Engineer: The target is phosphatidylglycerophosphatase and protein-tyrosine phosphatase 1: MAASSVLGAGLARILFYPTLLYTLVLDKVSRAGHRDWYHRIDSTVLLGALPLRSLTLRLVEKENVRAVITMNEEYETRFLCNTFEEWKAVGVEQLRLSTVDMTGVPTLENLKKGVQFTLKYMALGKCVYVHCKAGRSRSATMVAAYLIQVYNWSPEEAVKAIADIRSHIQIRPRQVKVLKEFHRQVMAEAEKNKISQKELANE

The starting minibinder is: NDDDDDLSEEEQEIAREVRRILIKLLIDGVTGNLEAAERAFRRYLRRNGFDDEQVGDLGDFFVFIVRQLKAALDALRAAQ

Predicted starting complex, target first:
Amino acid sequence: MAASSVLGAGLARILFYPTLLYTLVLDKVSRAGHRDWYHRIDSTVLLGALPLRSLTLRLVEKENVRAVITMNEEYETRFLCNTFEEWKAVGVEQLRLSTVDMTGVPTLENLKKGVQFTLKYMALGKCVYVHCKAGRSRSATMVAAYLIQVYNWSPEEAVKAIADIRSHIQIRPRQVKVLKEFHRQVMAEAEKNKISQKELANE
Amino acid sequence: NDDDDDLSEEEQEIAREVRRILIKLLIDGVTGNLEAAERAFRRYLRRNGFDDEQVGDLGDFFVFIVRQLKAALDALRAAQ
């Protein structure tokens, strides 16, 4: 059982770099507008592919990005992306929520961490860039969790909202399953807080 | 019609050709002369409008990929 998952993860690492190279070359050679590198999802959150070093100034200066959520494993960002220290040097805090490419599903714990991190920057009036390799699956799941929390949406509503903006996202059934559980926990926490507020008001 | 289903036949052909060329160059690098494959890759990039910084960064990335593929193949052979 675990051996099959380990083999899938190993294959994903071997195939990652050739696939990334293909994506980068094709983007320049092709002028198709359906493959925009990133999209703004709301006033706080952007969703996109790997933030190549050349994209840094646009994100910081034009998009007001001061935080990055990186859904990639370390090896995926090692060659072409800012390190933690390079992000810090330009005033950007990086949160890494490592999730295996191709087969991985963000954990509930990591979805909660990502949402809390995003809410911190929302409160400061600053933007967060949420990404993975292509900005289609792992990072879209993270952004959906954020939308569920902030807008009180169902998982289905959150996914639709992202897809209306970034039409090529691909949130897989296993990822939807974790979003449904995240939504249940958001609803349960809201009810718990409502009960606690009522008890405090009774003095 | 900006749906993915509306990609022109020309755009689809470009995607197939890019994939074919990159696979060939990577195989050439893994099985043959890496330096020659790298030069061919850099030349391909220049023909397609990549600037000197991009050619440098992507050329170095190409070499890194070939070395990673070689290491993976060596690991698989050792496991047999």

Analyst: All structures and binding effects here are computed, and confirming them would take experiments.

Engineer: The first mutant is D4N/E11N/F50N/F64Y. Binder F50 rests against target V25 and K28, and F64 against Y17 and F79. E11 grazes target A32, while D4 has no stable partner. Is this a neutral change for binding?

Analyst: No, it's predicted to be highly detrimental, so the starting design remains the parent sequence. The mutant has no reliable bound pose from which to read contacts. Replacing F50 with a small polar side chain could cost hydrophobic packing, but none of the four substitutions can be singled out.

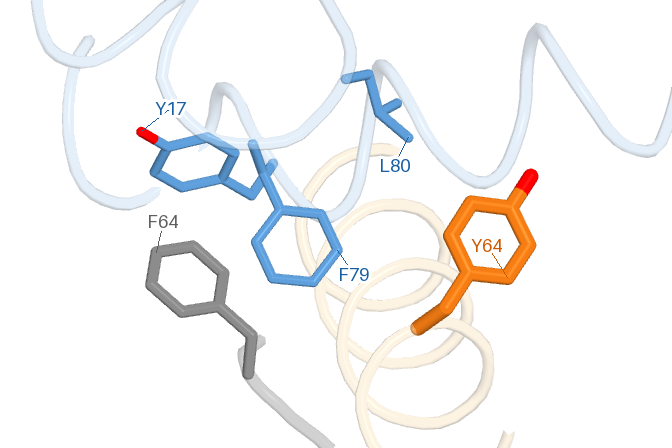
F64Y, with the mutant overlaid on the earlier pose, showing the old side chain in gray, the new one in orange and target Y17, F79 and L80 in blue. In every panel, a dashed line is a polar contact in that particular model; the text counts only contacts that most of the models share.

Engineer: In the binder's first helix, V18 sits among target Y22, V25, L26 and V29. Is V18I bad news for binding?

Analyst: Neither good nor bad, by the prediction, and it isn't kept. Isoleucine meets the same four residues, while binder L22 loses contact with target V25. The extra carbon seems to fit without adding anything useful.

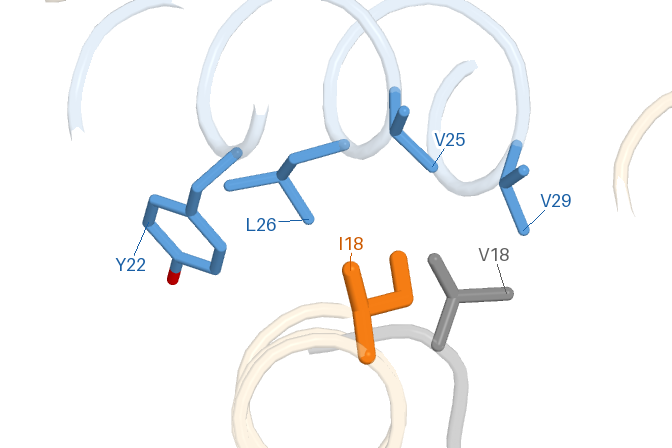
V18I beside target Y22, V25, L26 and V29.

Engineer: A72, in the binder's third helix, only brushes target I14. How's binding affected by A72P?

Analyst: It isn't, really, as modelled, so alanine stays. The proline makes no lasting contact. Proline usually disturbs a helix, but this position may be too peripheral for that to matter to the interface.

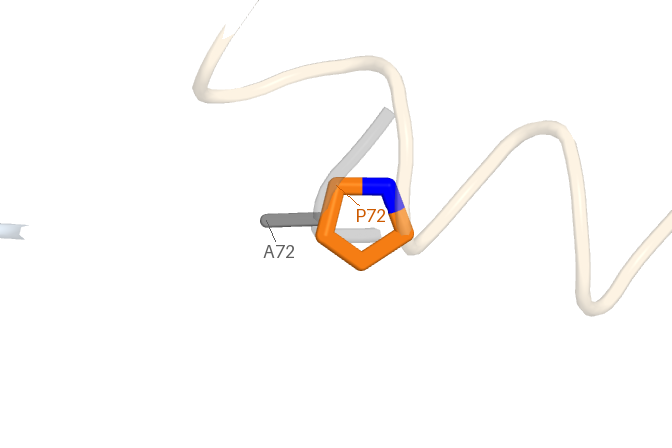
A72P, with the old binder overlaid on the new pose and no target residue near enough to draw.

Engineer: V18L/D51E changes the valine facing target Y22, V25, L26 and V29, plus a loop aspartate with no regular partner. How is the thermodynamic favourability of binding affected?

Analyst: It's predicted to go up, and this mutant becomes the parent sequence. Binder E51 forms a salt bridge with target R58, plausibly because glutamate reaches one carbon farther. L18 keeps target Y22, V25 and L26 but gives up V29.

The surrounding packing shifts too. Binder F50 picks up target V29, binder L45 replaces L22 and F41 against target V25, and binder D57 gains a hydrogen bond to the backbone of target S54. Either substitution, or both, could account for the gain.

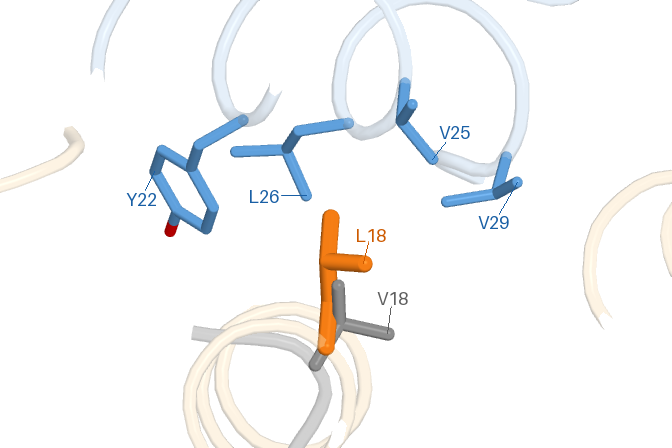
V18L beside target Y22, V25, L26 and V29.

Engineer: Binder Q54, in the third helix, makes only glancing contact with target K28, W37, L52 and S54. So if I introduce Q54M, does binding go down?

Analyst: No, predicted binding goes up, and M54 joins the parent sequence. Methionine settles against target W37, L52 and L55. It is flexible and similar in length to glutamine but lacks the polar amide, which probably suits this aromatic and aliphatic patch.

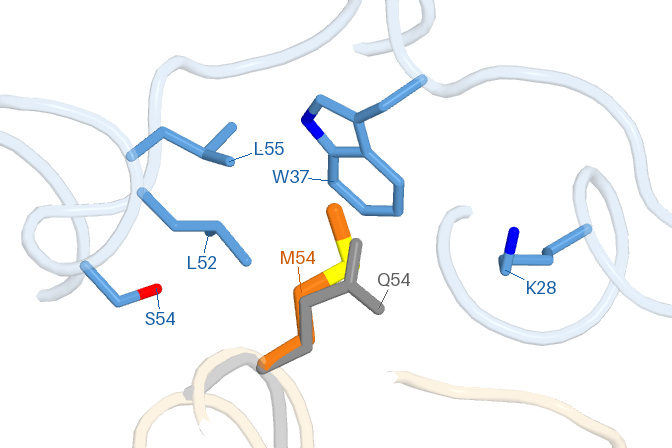
Q54M with target K28, W37, L52, S54 and L55.

Engineer: A turn along that helix, D57 lies against target L52 and S54, hydrogen bonding to S54 and to the backbone of R53 and S54. Is D57Y neutral as far as binding goes?

Analyst: No, the computed effect is severely detrimental, and aspartate stays. Tyrosine contacts target R53, S54 and L80 and bonds to the L80 backbone, but the original hydrogen bonds disappear. Binder L58 also loses target L52, although F41 regains target V25. A compact carboxylate can accept several hydrogen bonds at once, and a bulky ring apparently can't replace that arrangement.

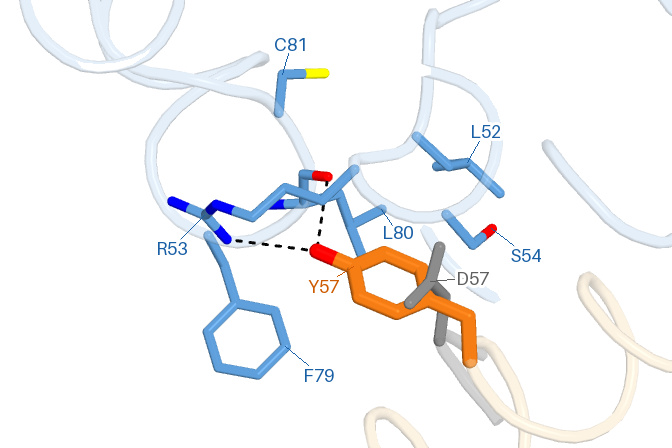
D57Y with target L52, R53, S54 and L80.

Engineer: Binder F61, also in the third helix, nestles among target Y17, L20, L21, F79 and L80. D2, in the binder's opening loop, has no steady partner. May I ask whether D2N/F61L is bad news for binding?

Analyst: Yes, very bad news in the prediction, so the parent sequence stands. Leucine touches the same five residues and N2 stays free, but binder D57 loses its packing with target S54 and its bond to the R53 backbone. Leucine may fill the pocket less completely than the ring does, though the charge lost at position 2 could also matter.

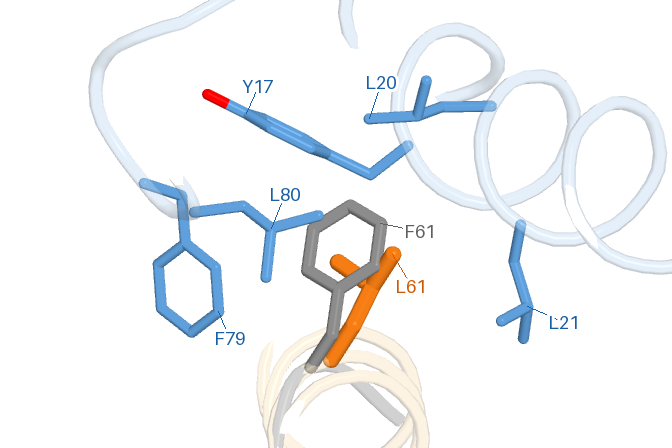
F61L among target Y17, L20, L21, F79 and L80.

Engineer: In the binder's first helix, E11 touches target S30 and R31, and I14 touches V29 and S30. Y44 in its second helix skims target V25 and V29, and E51 pairs with target R58. How's binding affected by E11K/I14M/Y44L/E51W?

Analyst: Negatively, as computed, and the mutant is dropped. K11 hardly reaches target S30, M14 keeps the old partners, and L44 has none. W51 leans on target L55 and R58 without a salt bridge. Binder E53 now pairs with that arginine and F41 gains target V25, but F50 and L58 lose target V29 and L21, respectively. Both altered charge and lost packing may contribute.

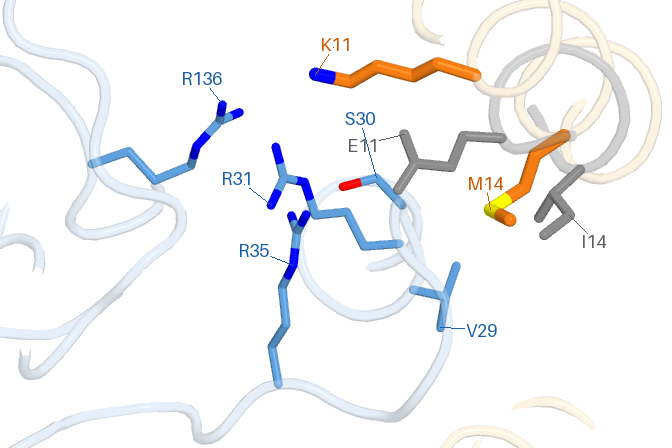
E11K and I14M near target V29, S30, R31, R35 and R136.

Engineer: Binder L18 contacts target Y22, V25 and L26, and N1 just grazes Y22. Binder N33 and V63 have no persistent target contacts. What does N1D/L18V/N33D/V63A do to the favourability of binding?

Analyst: It's predicted to be essentially unaffected, so the parent sequence is retained. V18 meets target Y22, L26 and V29, while the other three new residues have no stable partners. Binder L22 and F41 regain target V25, and the A15 backbone bonds to target Y22, but F50 loses target V29 and L58 loses target L21. Tolerance of valine hints that D51E mattered more in the earlier pair, though the accompanying substitutions leave that uncertain.

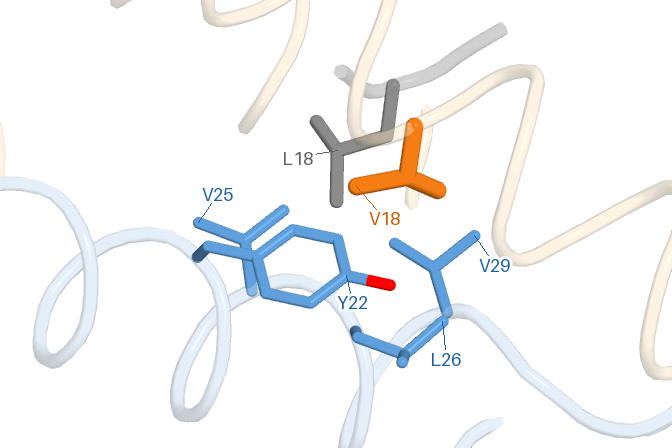
L18V beside target Y22, V25, L26 and V29.

Engineer: In the first helix, binder Q12 has no settled contact, while I14 rests on target V29 and S30. If I introduce Q12K/I14T, does binding drop?

Analyst: No, it's expected to hold steady, and neither is adopted. K12 stays free and T14 only skims target V29. The binder's A15 backbone bonds to target Y22 and its Q68 reaches target Y17, while its R19 stops packing against Y22. These shifts may offset each other.

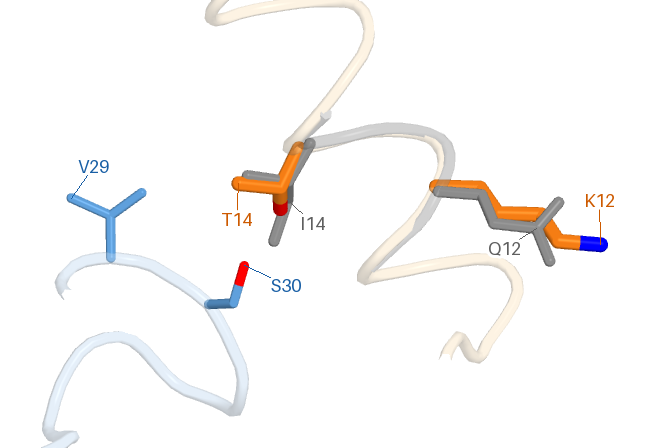
I14T and Q12K with target V29 and S30.

Engineer: Binder loop residues D3 and D4 lightly touch target L26 and Q170, respectively. The binder's own L26, in the first helix, grazes target P18, and F64 lies against target Y17 and F79. Is D3A/D4E/L26F/F64I a neutral change?

Analyst: No, it's predicted to be beneficial, and all four enter the parent sequence. E4 lies against target Y22 and hydrogen bonds to it, F26 covers target P18 and L21, and binder L69 also reaches P18. A3 brushes target R136, while I64 keeps only F79. The longer acid and the larger ring plausibly fill out the interface, but their contributions can't be separated.

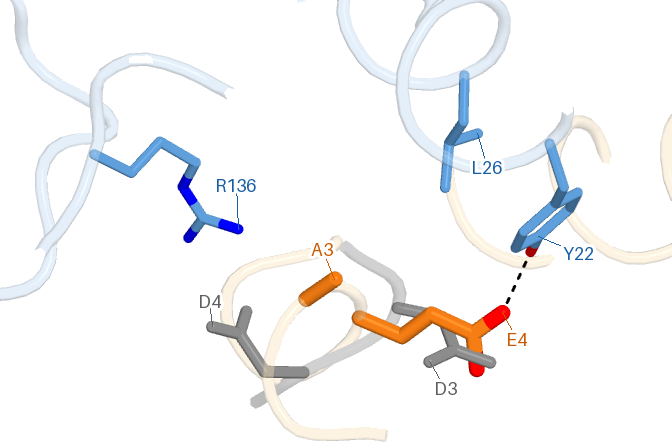
D3A and D4E, with the old binder overlaid on the new pose, near target Y22, L26 and R136.

Engineer: Binder E11 now contacts target S30 and R31 and hydrogen bonds to the A32 backbone. How's binding affected by E11G?

Analyst: Hardly at all in the prediction, and glutamate stays. Glycine retains only a faint contact with target S30. The lost interactions are with a target loop and may be too exposed to water to contribute much.

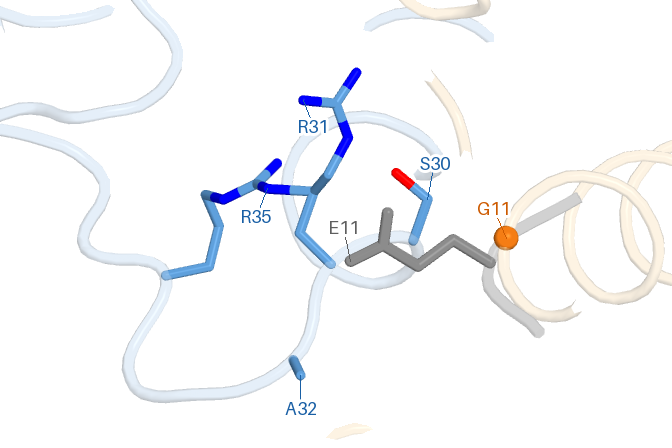
E11G with target S30, R31, A32 and R35.

Engineer: Binder M54 currently sits against target W37 and L52. How does M54L affect the thermodynamic favourability of binding?

Analyst: It goes down, as modelled, so methionine is kept. Leucine touches both residues and adds target K28, so the contacts alone don't explain the loss. Its branched side chain may fit this patch less comfortably than flexible methionine.

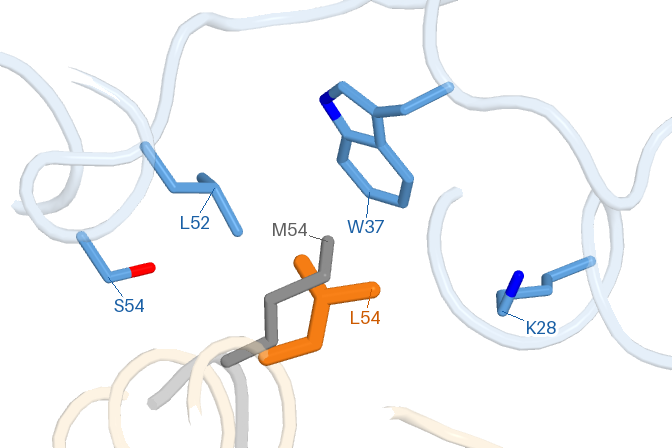
M54L with target K28, W37, L52 and S54.

Engineer: E10, in the binder's first helix, has no stable target contact. So if I introduce E10L, does binding go down?

Analyst: Yes, it's predicted to drop, and the substitution is discarded. Leucine has no partner either, but binder D2 loses a salt bridge with target R172, and E4 loses its hold on target Y22. Glutamate at position 10 may indirectly help position the binder's opening loop.

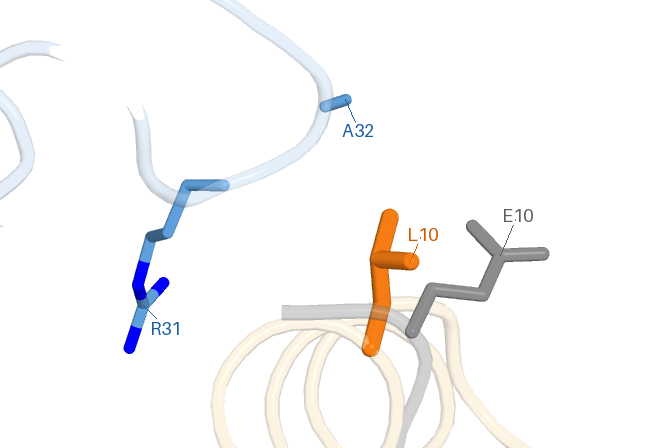
E10L near target R31 and A32.

Engineer: Binder I65, in the third helix, contacts target Y17, P18 and L21, and E51 pairs with target R58. The binder's helical D28 and R77 lack regular partners. Would D28M/E51D/I65V/R77E be bad news for binding?

Analyst: Yes, it's predicted to be, and the parent sequence is unchanged. D51 makes no salt bridge, both V65 and binder L58 lose target L21, and M28 and E77 remain unengaged. Shortening two interface side chains is a likely cause, although neither substitution appears alone.

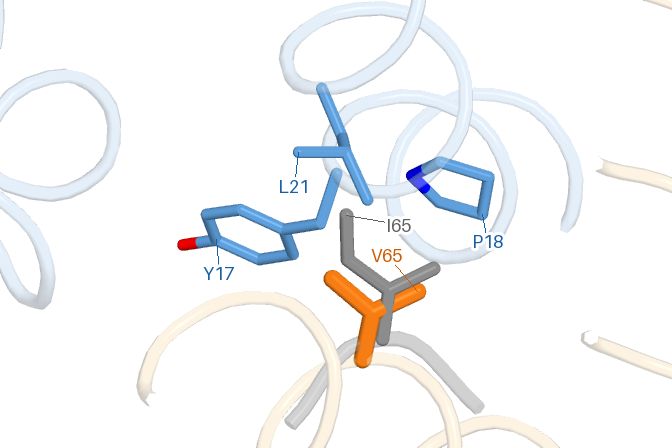
I65V beside target Y17, P18 and L21.

Engineer: In the opening loop, binder D6 forms a salt bridge with target R136. In the first helix, E10 is free, while R19 lies against target Y22 and hydrogen bonds to it. F62 in the third helix touches target L21. How's binding affected by D6G/E10F/R19Q/F62V?

Analyst: Very negatively, according to the prediction, so none is kept. Q19 preserves both interactions with target Y22, but G6 loses the salt bridge, F10 finds no partner and V62 scarcely reaches target L21. As with E10L, binder D2 and E4 let go of target R172 and Y22. A released loop and thinner hydrophobic packing could together explain the loss.

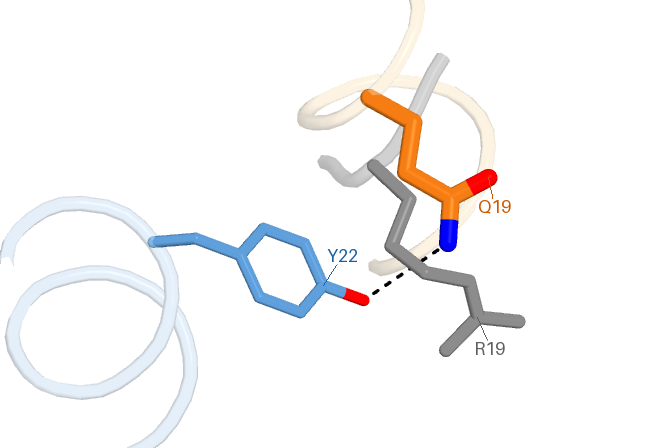
R19Q beside target Y22.

Engineer: Which design comes out best overall?

Analyst: The one carrying D3A/D4E/V18L/L26F/D51E/Q54M/F64I, which has a confidently modelled interface and is predicted to be far better than the start: NDAEDDLSEEEQEIARELRRILIKLFIDGVTGNLEAAERAFRRYLRRNGFEDEMVGDLGDFFVIIVRQLKAALDALRAAQ

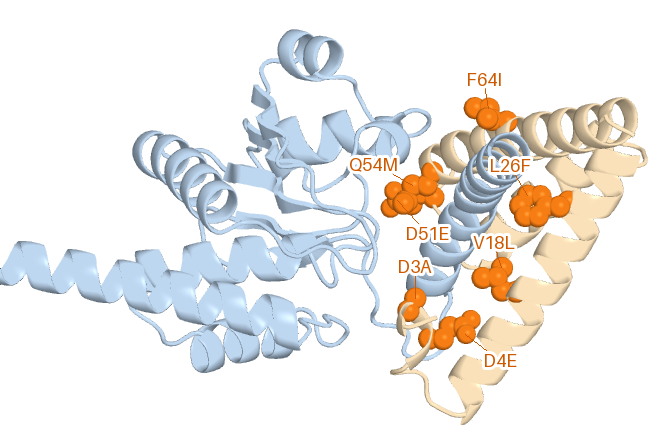
The final complex, with the target in pale blue, the binder in pale orange and side chains that differ from the start as orange spheres.

Engineer: What does this target want from a binder?

Analyst: The predictions favor a broad hydrophobic face against the target helix running from Y17 to V29 and against nearby F79 and L80. Binder F26, F50, F61 and F62 supply rings, and L18 and I65 supply aliphatic bulk, though much of that evidence comes from combined substitutions. Single substitutions make the clearest case for flexible methionine at binder position 54, against target W37 and L52, and compact aspartate at 57, bonded to target S54.

Around that core, they favor acidic side chains: binder E51, D2 and D6 pair with target R58, R172 and R136, and binder E4 bonds to target Y22. Binder positions 11, 12, 14 and 72 tolerate some change, and 18 accepts valine, isoleucine or leucine. The predictions argue against tyrosine at 57, leucine at 54 and a hydrophobic residue at 10, even though that position has no steady target contact. Less certainly, they also disfavor shortening E51, removing the charge from D2 or D6, and shrinking the side chains at 50, 61, 62 and 65.